Designing a small helical binder for an HNH endonuclease

How can a small protein cover an exposed greasy loop while also accommodating the charges beside it? That is the problem posed by this site on an HNH endonuclease from the Terrabacteria group, where aromatic side chains lie near arginines and short polar groups. We follow a 73-residue minibinder through mutations chosen by a script, comparing each with the best design so far, the reference. All structures and binding effects here are computed predictions, not experimental measurements.

The target sequence: MLRRDTSARFEKDGFWVFSRYRFFAGGLQSDRGWSMAAARSVLRRQQETPVPLMTDGSRRRCWWMFRDEFYWEDESLSEIEIKALLLERLAQRERRIKRAVALMEQTEALGAAPVRPPIPEDVRLFVWRRDGGRCVRCGGNQLLEFDHVIPVSQGGATTARNLQLLCQACNREKGASLA

The starting binder: SMTLAQKAENLRDVLHDLRRSEDYDEIIDELIASAERMGQPEIVRLLRRAKRTGPGDDEVFRRLFDAFMRFAQ

Modelled complex:
């Protein structure tokens, strides 16, 4: 198990040149202290690679610092294994956020007309994924809008089944044809 | 609070690590500024000498240890 520890601290303890940095996790405190220079080295290195700070006396948990966060693990993981796992988690999180922001921005561009009632976020995300982020008529991916297949004015519901992605041009053409 | 023996041990490690640091000049400058704020002119003079002569000046670092320990008493 590799988990973030939000209670952990790497802090200066003592006064001036007689102080040391120590690591704290909940009620535990490291036996080791770090001088000013050693702590500066830790703080620099942990931006690029995980740095071990403390091992539990039972030898079941080891604490690490990486990119200003603290983690513990109980699997005797190596520095390289911890780095790989944390970078994978961060990349997955970044990809998830980037995708969510892109969907929000495309949804806002689609709903440029202020007179339409809001479509629930879960419905917008579903329709977007179903239609592959493209106009269902031309396959274009520019100026996309959420379109009611049966217009709201004609009793059309704001549901995923009655919604589709159309680009602005195809949506305007649909309105003009009045079939 | 720390004992005098604990302060001495920590200070030895601080000075030892400083002498080996890639950031020697920067850390010395930070120590000079703090010693000035604390009104410690002897320590300031020794730190300026340590910056000028470098981390290999055993005599200046022995004097620094002694001066810091006089402050700690």
């Amino acid at each position: 198990m590799l988990r973030r520890d939000t209670s952990a601290r790497f802090e200066k303890d003592g006064f001036w040149v007689f102080s040391r940095y120590r690591f704290f996790a909940g009620g535990l405190q490291s036996d080791r202290g770090w001088s000013m220079a050693a702590a500066r080295s830790v703080l620099r290195r942990q931006q690029e690679t995980p740095v071990p700070l403390m091992t539990d006396g039972s030898r079941r948990r080891c604490w690490w610092m990486f990119r200003d966060e603290f983690y513990w693990e109980d699997e005797s993981l190596s520095e390289i294994e911890i780095k790989a796992l944390l970078l994978e988690r961060l990349a997955q999180r970044e990809r998830r956020i980037k995708r969510a922001v892109a969907l929000m921005e495309q949804t806002e561009a689609l709903g440029a007309a202020p007179v339409r009632p809001p479509i629930p976020e879960d419905v917008r995300l579903f329709v977007w994924r179903r239609d592959g982020g493209r106009c269902v008529r031309c396959g274009g991916n520019q100026l996309l809008e959420f379109d009611h297949v049966i217009p709201v004015s004609q009793g059309g519901a704001t549901t995923a089944r009655n919604l589709q992605l159309l680009c602005q041009a195809c949506n305007r053409e649909k309105g003009a044809s009045l079939a | 609070s720390m004992t005098l023996a604990q302060k001495a041990e920590n200070l030895r490690d601080v000075l030892h690590d400083l002498r080996r640091s890639e950031d020697y000049d920067e850390i010395i400058d930070e120590l000079i500024a703090s010693a000035e704020r604390m009104g410690q002119p002897e320590i300031v003079r020794l730190l300026r000498r340590a910056k000028r002569t470098g981390p290999g000046d055993d005599e200046v670092f022995r004097r620094l240890f002694d001066a810091f320990m006089r402050f700690a008493q």

Step 1 changes Ser34 to Tyr. This serine, in the binder's second helix, rests against the target's Trp16 and hydrogen-bonds to it. What is the verdict: tighter, looser or the same binding?

Result: Predicted to be far looser. The variant has no reliable binding position, so the starting design remains the reference. A tyrosine ring is probably too bulky for the space beside Trp16.

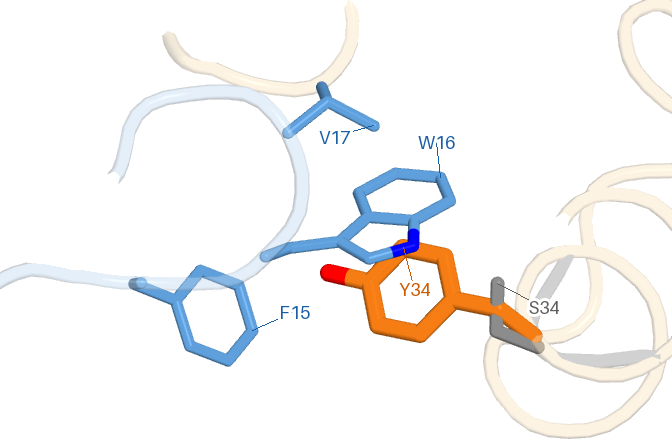
Ser34 to Tyr near target Phe15, Trp16 and Val17, with the variant overlaid on the earlier pose; close-ups show the old side chain in gray, the new in orange and target residues in blue. Throughout, dashed lines are the polar contacts of just the one model drawn; the discussion ignores those that don't recur across predictions.

Step 2 changes Leu11 to Phe in the first helix, where the leucine lies against target Val17 and Phe18. With this as the only difference, would binding stay the same?

Result: Yes, about the same in the prediction, and the mutation is not kept. The binder sits differently, however, with Phe11 just grazing target Leu103 and Met104. The similar outcome therefore does not show that the ring fits where leucine did.

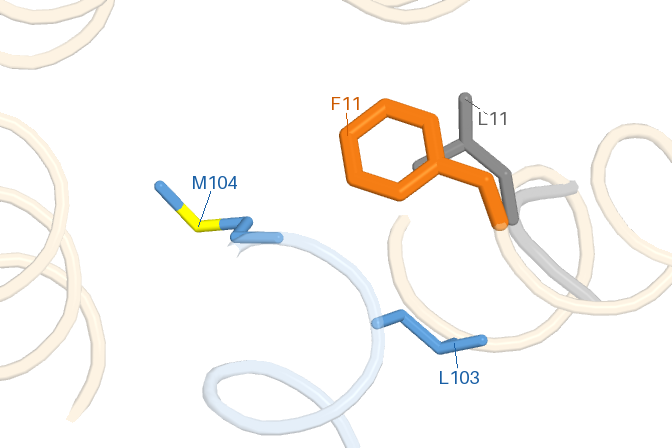
Leu11 to Phe with target Leu103 and Met104, the old binder overlaid on the new pose.

Step 3 changes Val14 to Phe, one turn further along that helix. The valine touches target Val17. Would this variant bind better or worse than the reference?

Result: Far better, by prediction, and it becomes the new reference. Phe14 keeps the Val17 contact and extends to target Met36 and Ala37. Elsewhere, binder Leu31 meets target Trp16, while binder Met2 eases away from target Phe18. The ring likely fills a nonpolar space that valine was too short to span.

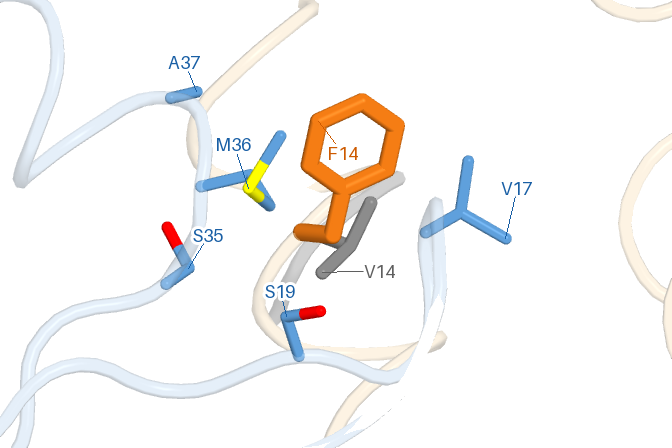
Val14 to Phe with target Val17, Ser19, Ser35, Met36 and Ala37.

Step 4 changes Phe68 to Thr in the fourth helix, where the ring covers target Trp16, Val17 and Phe18. Would the binder hold on more firmly?

Result: No, it is expected to hold less firmly. Thr68 reaches only Phe18. Binder Met2 and Asp17 gain contacts, but Phe14 leaves target Ala37, and binder Asp23 and Glu26 lose their salt bridges to target Arg44 and Arg40, respectively. A small, polar side chain seems a poor cover for this greasy loop.

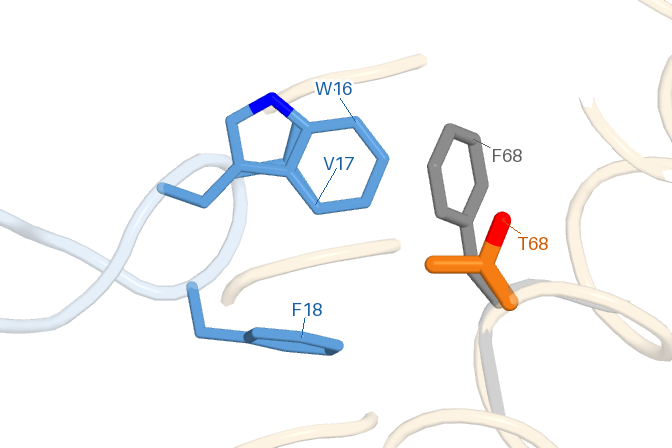
Phe68 to Thr with target Trp16, Val17 and Phe18, the old binder overlaid on the new pose.

Step 5 changes the binder's Asp13 to Ala. This first-helix aspartate forms a salt bridge with target Arg20. Does the mutation favour binding or disfavour it?

Result: It strongly disfavours predicted binding. Ala13 only brushes target Ser35, and the same Phe14 contact and Asp23 and Glu26 bridges disappear as in step 4. Alanine cannot pair with arginine, and that pairing may help align the rest of the interface.

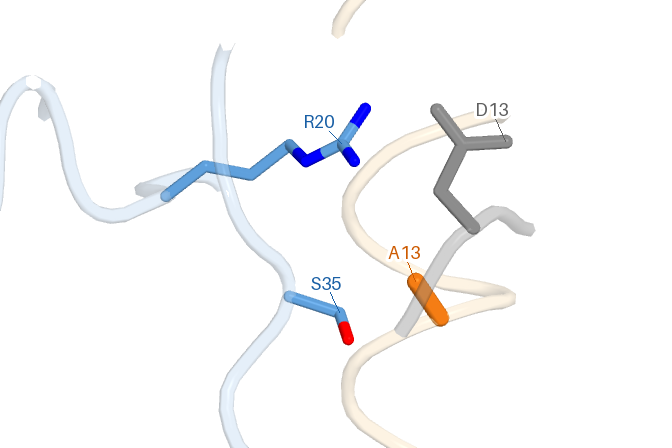
Asp13 to Ala with target Arg20 and Ser35.

Step 6 changes Glu26 to Pro in the second helix. The glutamate lies along target Arg40 and forms a salt bridge with it. Is this likely to improve, impair or maintain binding?

Result: It is predicted to impair binding. Pro26 makes no lasting target contact, binder Glu30 also loses its bridge to Arg40, and Phe14 leaves Ala37. The missing negative charge is a plausible cause, though proline can also disturb a helix.

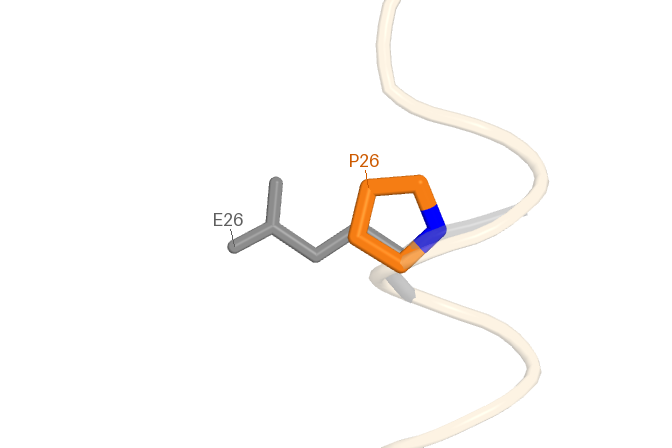
Glu26 to Pro, the old binder overlaid on the new pose, with no target residue near enough to draw.

Step 7 changes Glu26 to Gln, replacing that same partner of target Arg40 with a neutral side chain of similar shape. Tighter, looser or the same?

Result: Far looser in the prediction. Gln26 finds no steady partner, binder Ile27 comes off Arg40, and Phe14 again leaves Ala37. Since glutamine suits helices, the two substitutions together suggest that the charge matters. The contacts do not explain why glutamine fares worse than proline.

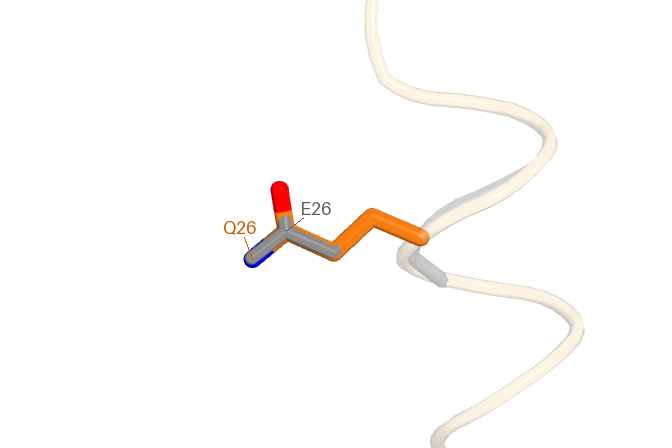
Glu26 to Gln, the old binder overlaid on the new pose, with no target residue near enough to draw.

Step 8 changes Ala35 to Leu in the binder's second helix, where the alanine's methyl group meets target Trp16. If nothing else changed, would binding remain the same?

Result: No, it is predicted to fall sharply, and no dependable binding arrangement emerges. Leucine is chemically compatible with tryptophan, so size is the likelier problem: alanine may let the helix approach closely.

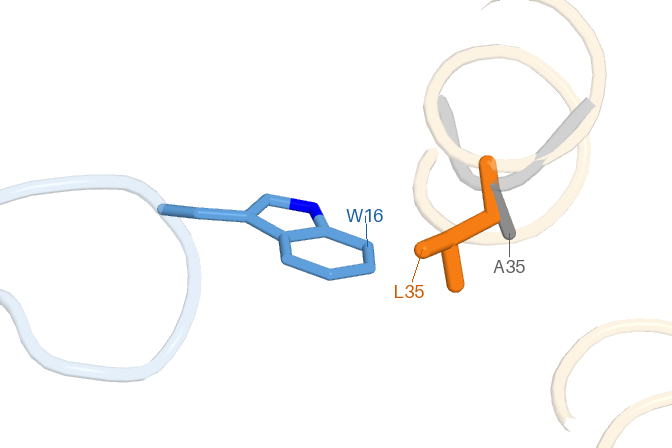
Ala35 to Leu beside target Trp16, the variant overlaid on the earlier pose.

Step 9 changes Ala72 to Gly near the end of the fourth helix. This alanine sits against target Phe18. Would the variant bind better or worse?

Result: Far worse than the reference, as computed. Gly72 hardly reaches Phe18, binder Phe68 loses that contact too, and Phe14 leaves Ala37. Glycine removes a methyl group and makes the backbone more flexible, either of which could loosen the packing around Phe18.

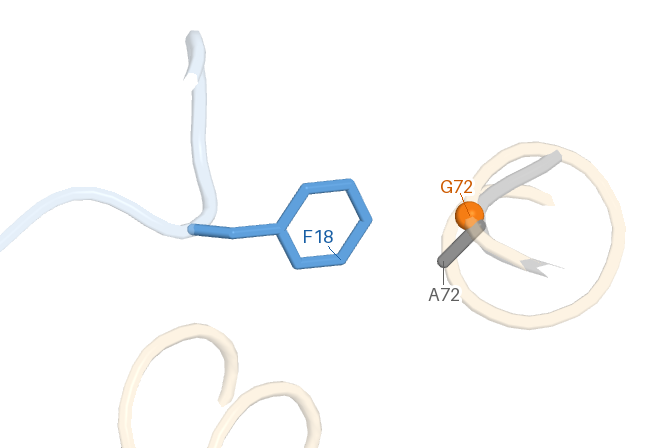
Ala72 to Gly beside target Phe18, the old binder overlaid on the new pose.

Step 10 changes Met2 to Glu in the binder's opening loop. In the reference, the methionine only skims target Gly14 and Phe18. Would the grip be firmer?

Result: No, the predicted grip is much weaker. Glu2 still skims Phe18, while Phe14 loses Ala37. A charge may be unwelcome beside the aromatic loop, but these small contact changes do not account for so large a drop.

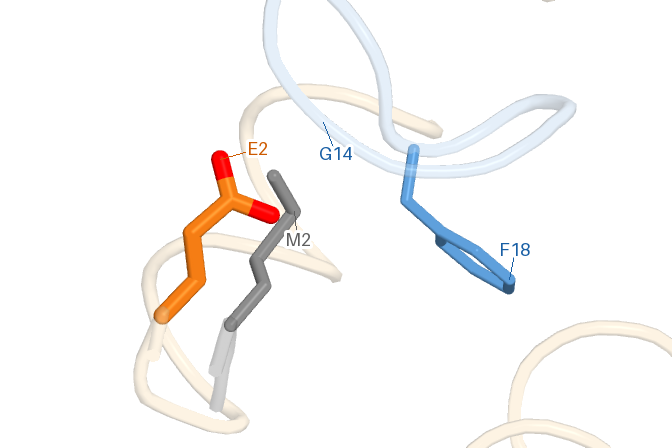
Met2 to Glu with target Gly14 and Phe18.

Step 11 changes Glu9 to Asp in the first helix, where the glutamate makes glancing contact with target Arg20. Does this favour or disfavour binding?

Result: Neither, it seems. Predicted binding is about the same, and the reference stands. Asp9 remains at the fringe of Arg20, and binder Asp23 gains a bridge to target Arg40. Shortening a peripheral side chain while keeping its charge apparently matters little.

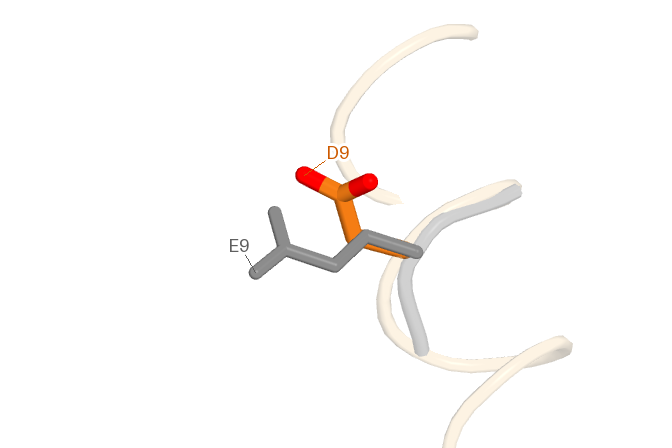
Glu9 to Asp, with no target residue near enough to draw.

Step 12 changes Leu11 to Lys, revisiting the first-helix leucine that rests on target Val17 and Phe18. Should we expect binding to improve, suffer or hold steady?

Result: It is expected to suffer badly, with no trustworthy placement of the binder. Burying lysine's charge against these nonpolar residues would be costly. Given that phenylalanine also unsettled the original pose, leucine seems to suit the spot in both shape and chemistry.

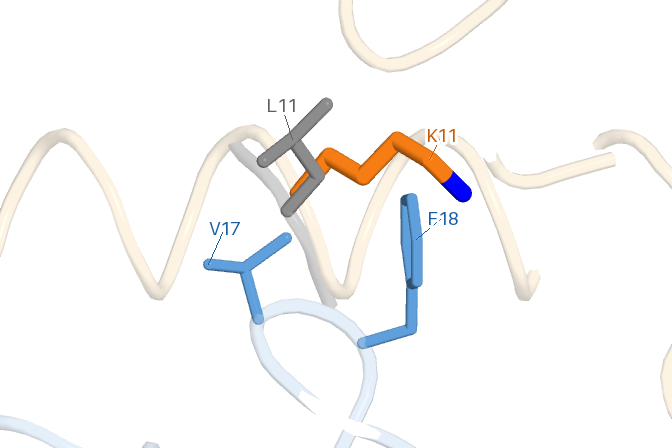
Leu11 to Lys with target Val17 and Phe18, the variant overlaid on the earlier pose.

Step 13 changes Asp17 to Arg in the binder's first helix. The aspartate hydrogen-bonds to target Ser35. What is the verdict on binding?

Result: Predicted to be far looser, again without a credible binding position. Arginine probably crowds the space that suited a short hydrogen-bond acceptor, and it brings positive charge toward a surface already bearing arginines. This step cannot separate size from charge.

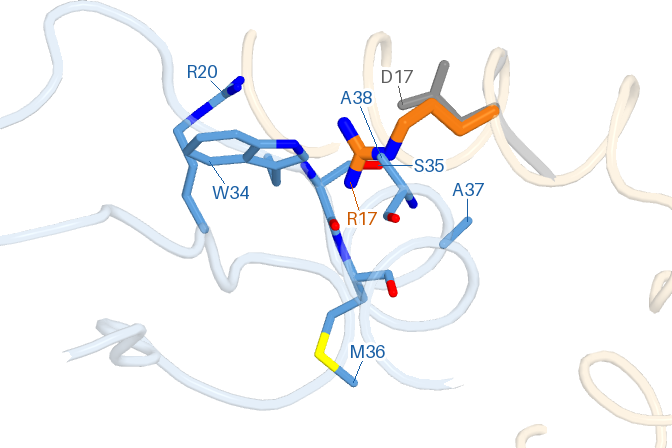
Asp17 to Arg with target Arg20, Trp34, Ser35, Met36, Ala37 and Ala38, the variant overlaid on the earlier pose.

Step 14 changes Ile27 to Tyr in the second helix, where the isoleucine leans on target Arg40. Would this difference alone leave binding unchanged?

Result: No, computed binding drops steeply. Tyr27 has no consistent target contact. Binder Asp17 picks up target Ala37, but Phe14 loses it, and the bridge from Glu26 to Arg40 breaks. The larger ring may disrupt the fit that lines up the arginine with its acidic partner.

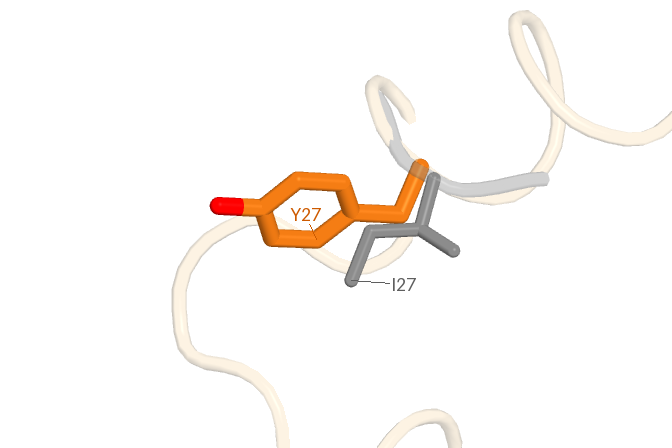
Ile27 to Tyr, the old binder overlaid on the new pose, with no target residue near enough to draw.

Step 15 changes Phe68 to Leu, putting an aliphatic side chain in place of the ring that spans target Trp16, Val17 and Phe18. Better or worse than the reference?

Result: Far worse in the prediction. Leu68 retains Trp16 and Val17 but misses Phe18. Binder Asp17 again gains Ala37 as Phe14 loses it, and Glu30 loses its bridge to Arg40. Neither leucine nor threonine spans the loop, suggesting that the broad ring matters. Why leucine does worse than threonine is unclear from the contacts.

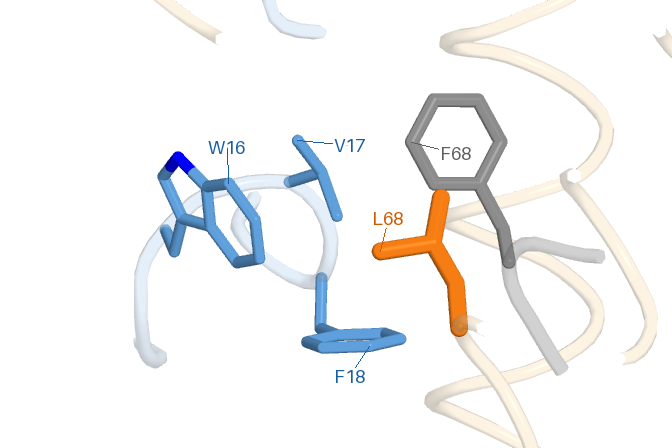
Phe68 to Leu with target Trp16, Val17 and Phe18.

Step 16 changes Ser34 to Val in the second helix. In the current reference, the serine touches target Trp16 but no longer hydrogen-bonds to it. Would the binder hold the target more firmly?

Result: Yes, it is predicted to hold more firmly, and this variant becomes the reference. Val34 stays against Trp16, and binder Asp23 gains a bridge to Arg40. That bridge also appeared in step 11 without a benefit, so the likelier explanation is local: valine offers the tryptophan a nonpolar surface without tyrosine's bulk.

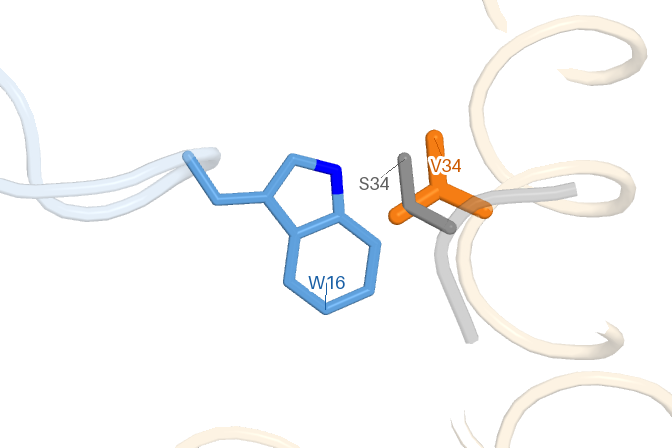
Ser34 to Val beside target Trp16.

The best design overall carries two mutations, Val14 to Phe and Ser34 to Val. It is predicted to bind far better than the starting design, with a confidently modelled interface.

The final binder: SMTLAQKAENLRDFLHDLRRSEDYDEIIDELIAVAERMGQPEIVRLLRRAKRTGPGDDEVFRRLFDAFMRFAQ

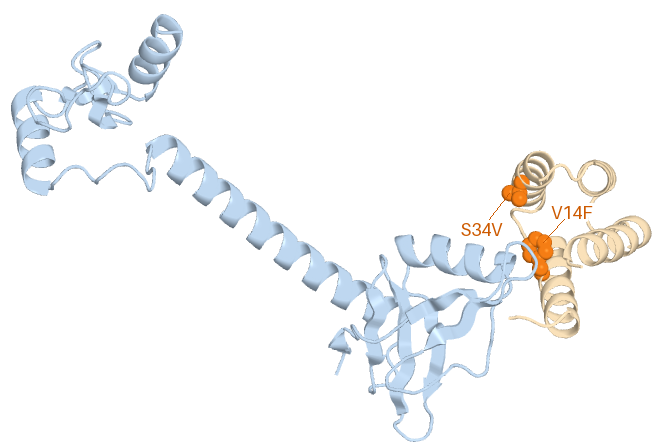
The whole final complex, with the target in pale blue, the binder in pale orange and the side chains that differ from the start as orange spheres.

What does this target want? The predictions favour closely fitted nonpolar side chains around its loop from Phe15 to Phe18. On the binder, that means aromatic rings at 14, reaching target Met36 and Ala37, and at 68, spanning the loop. It also means leucine at 11, a compact valine at 34, and alanines at 35 and 72. Binder Lys7, Asn10, Leu31, Met38 and Phe71 also contact the loop, though their roles are untested.

Beside this patch, the predictions favour acidic binder residues: Asp13 for target Arg20, Asp17 for target Ser35, and Glu26 for target Arg40, with Ile27 alongside. Binder Asp23 and Glu30 add untested salt bridges. They argue against bulky side chains at binder positions 27, 34 and 35, smaller ones at 68 and 72, lysine at 11, glutamate at 2, and removing or reversing the negative charges at 13, 17 and 26.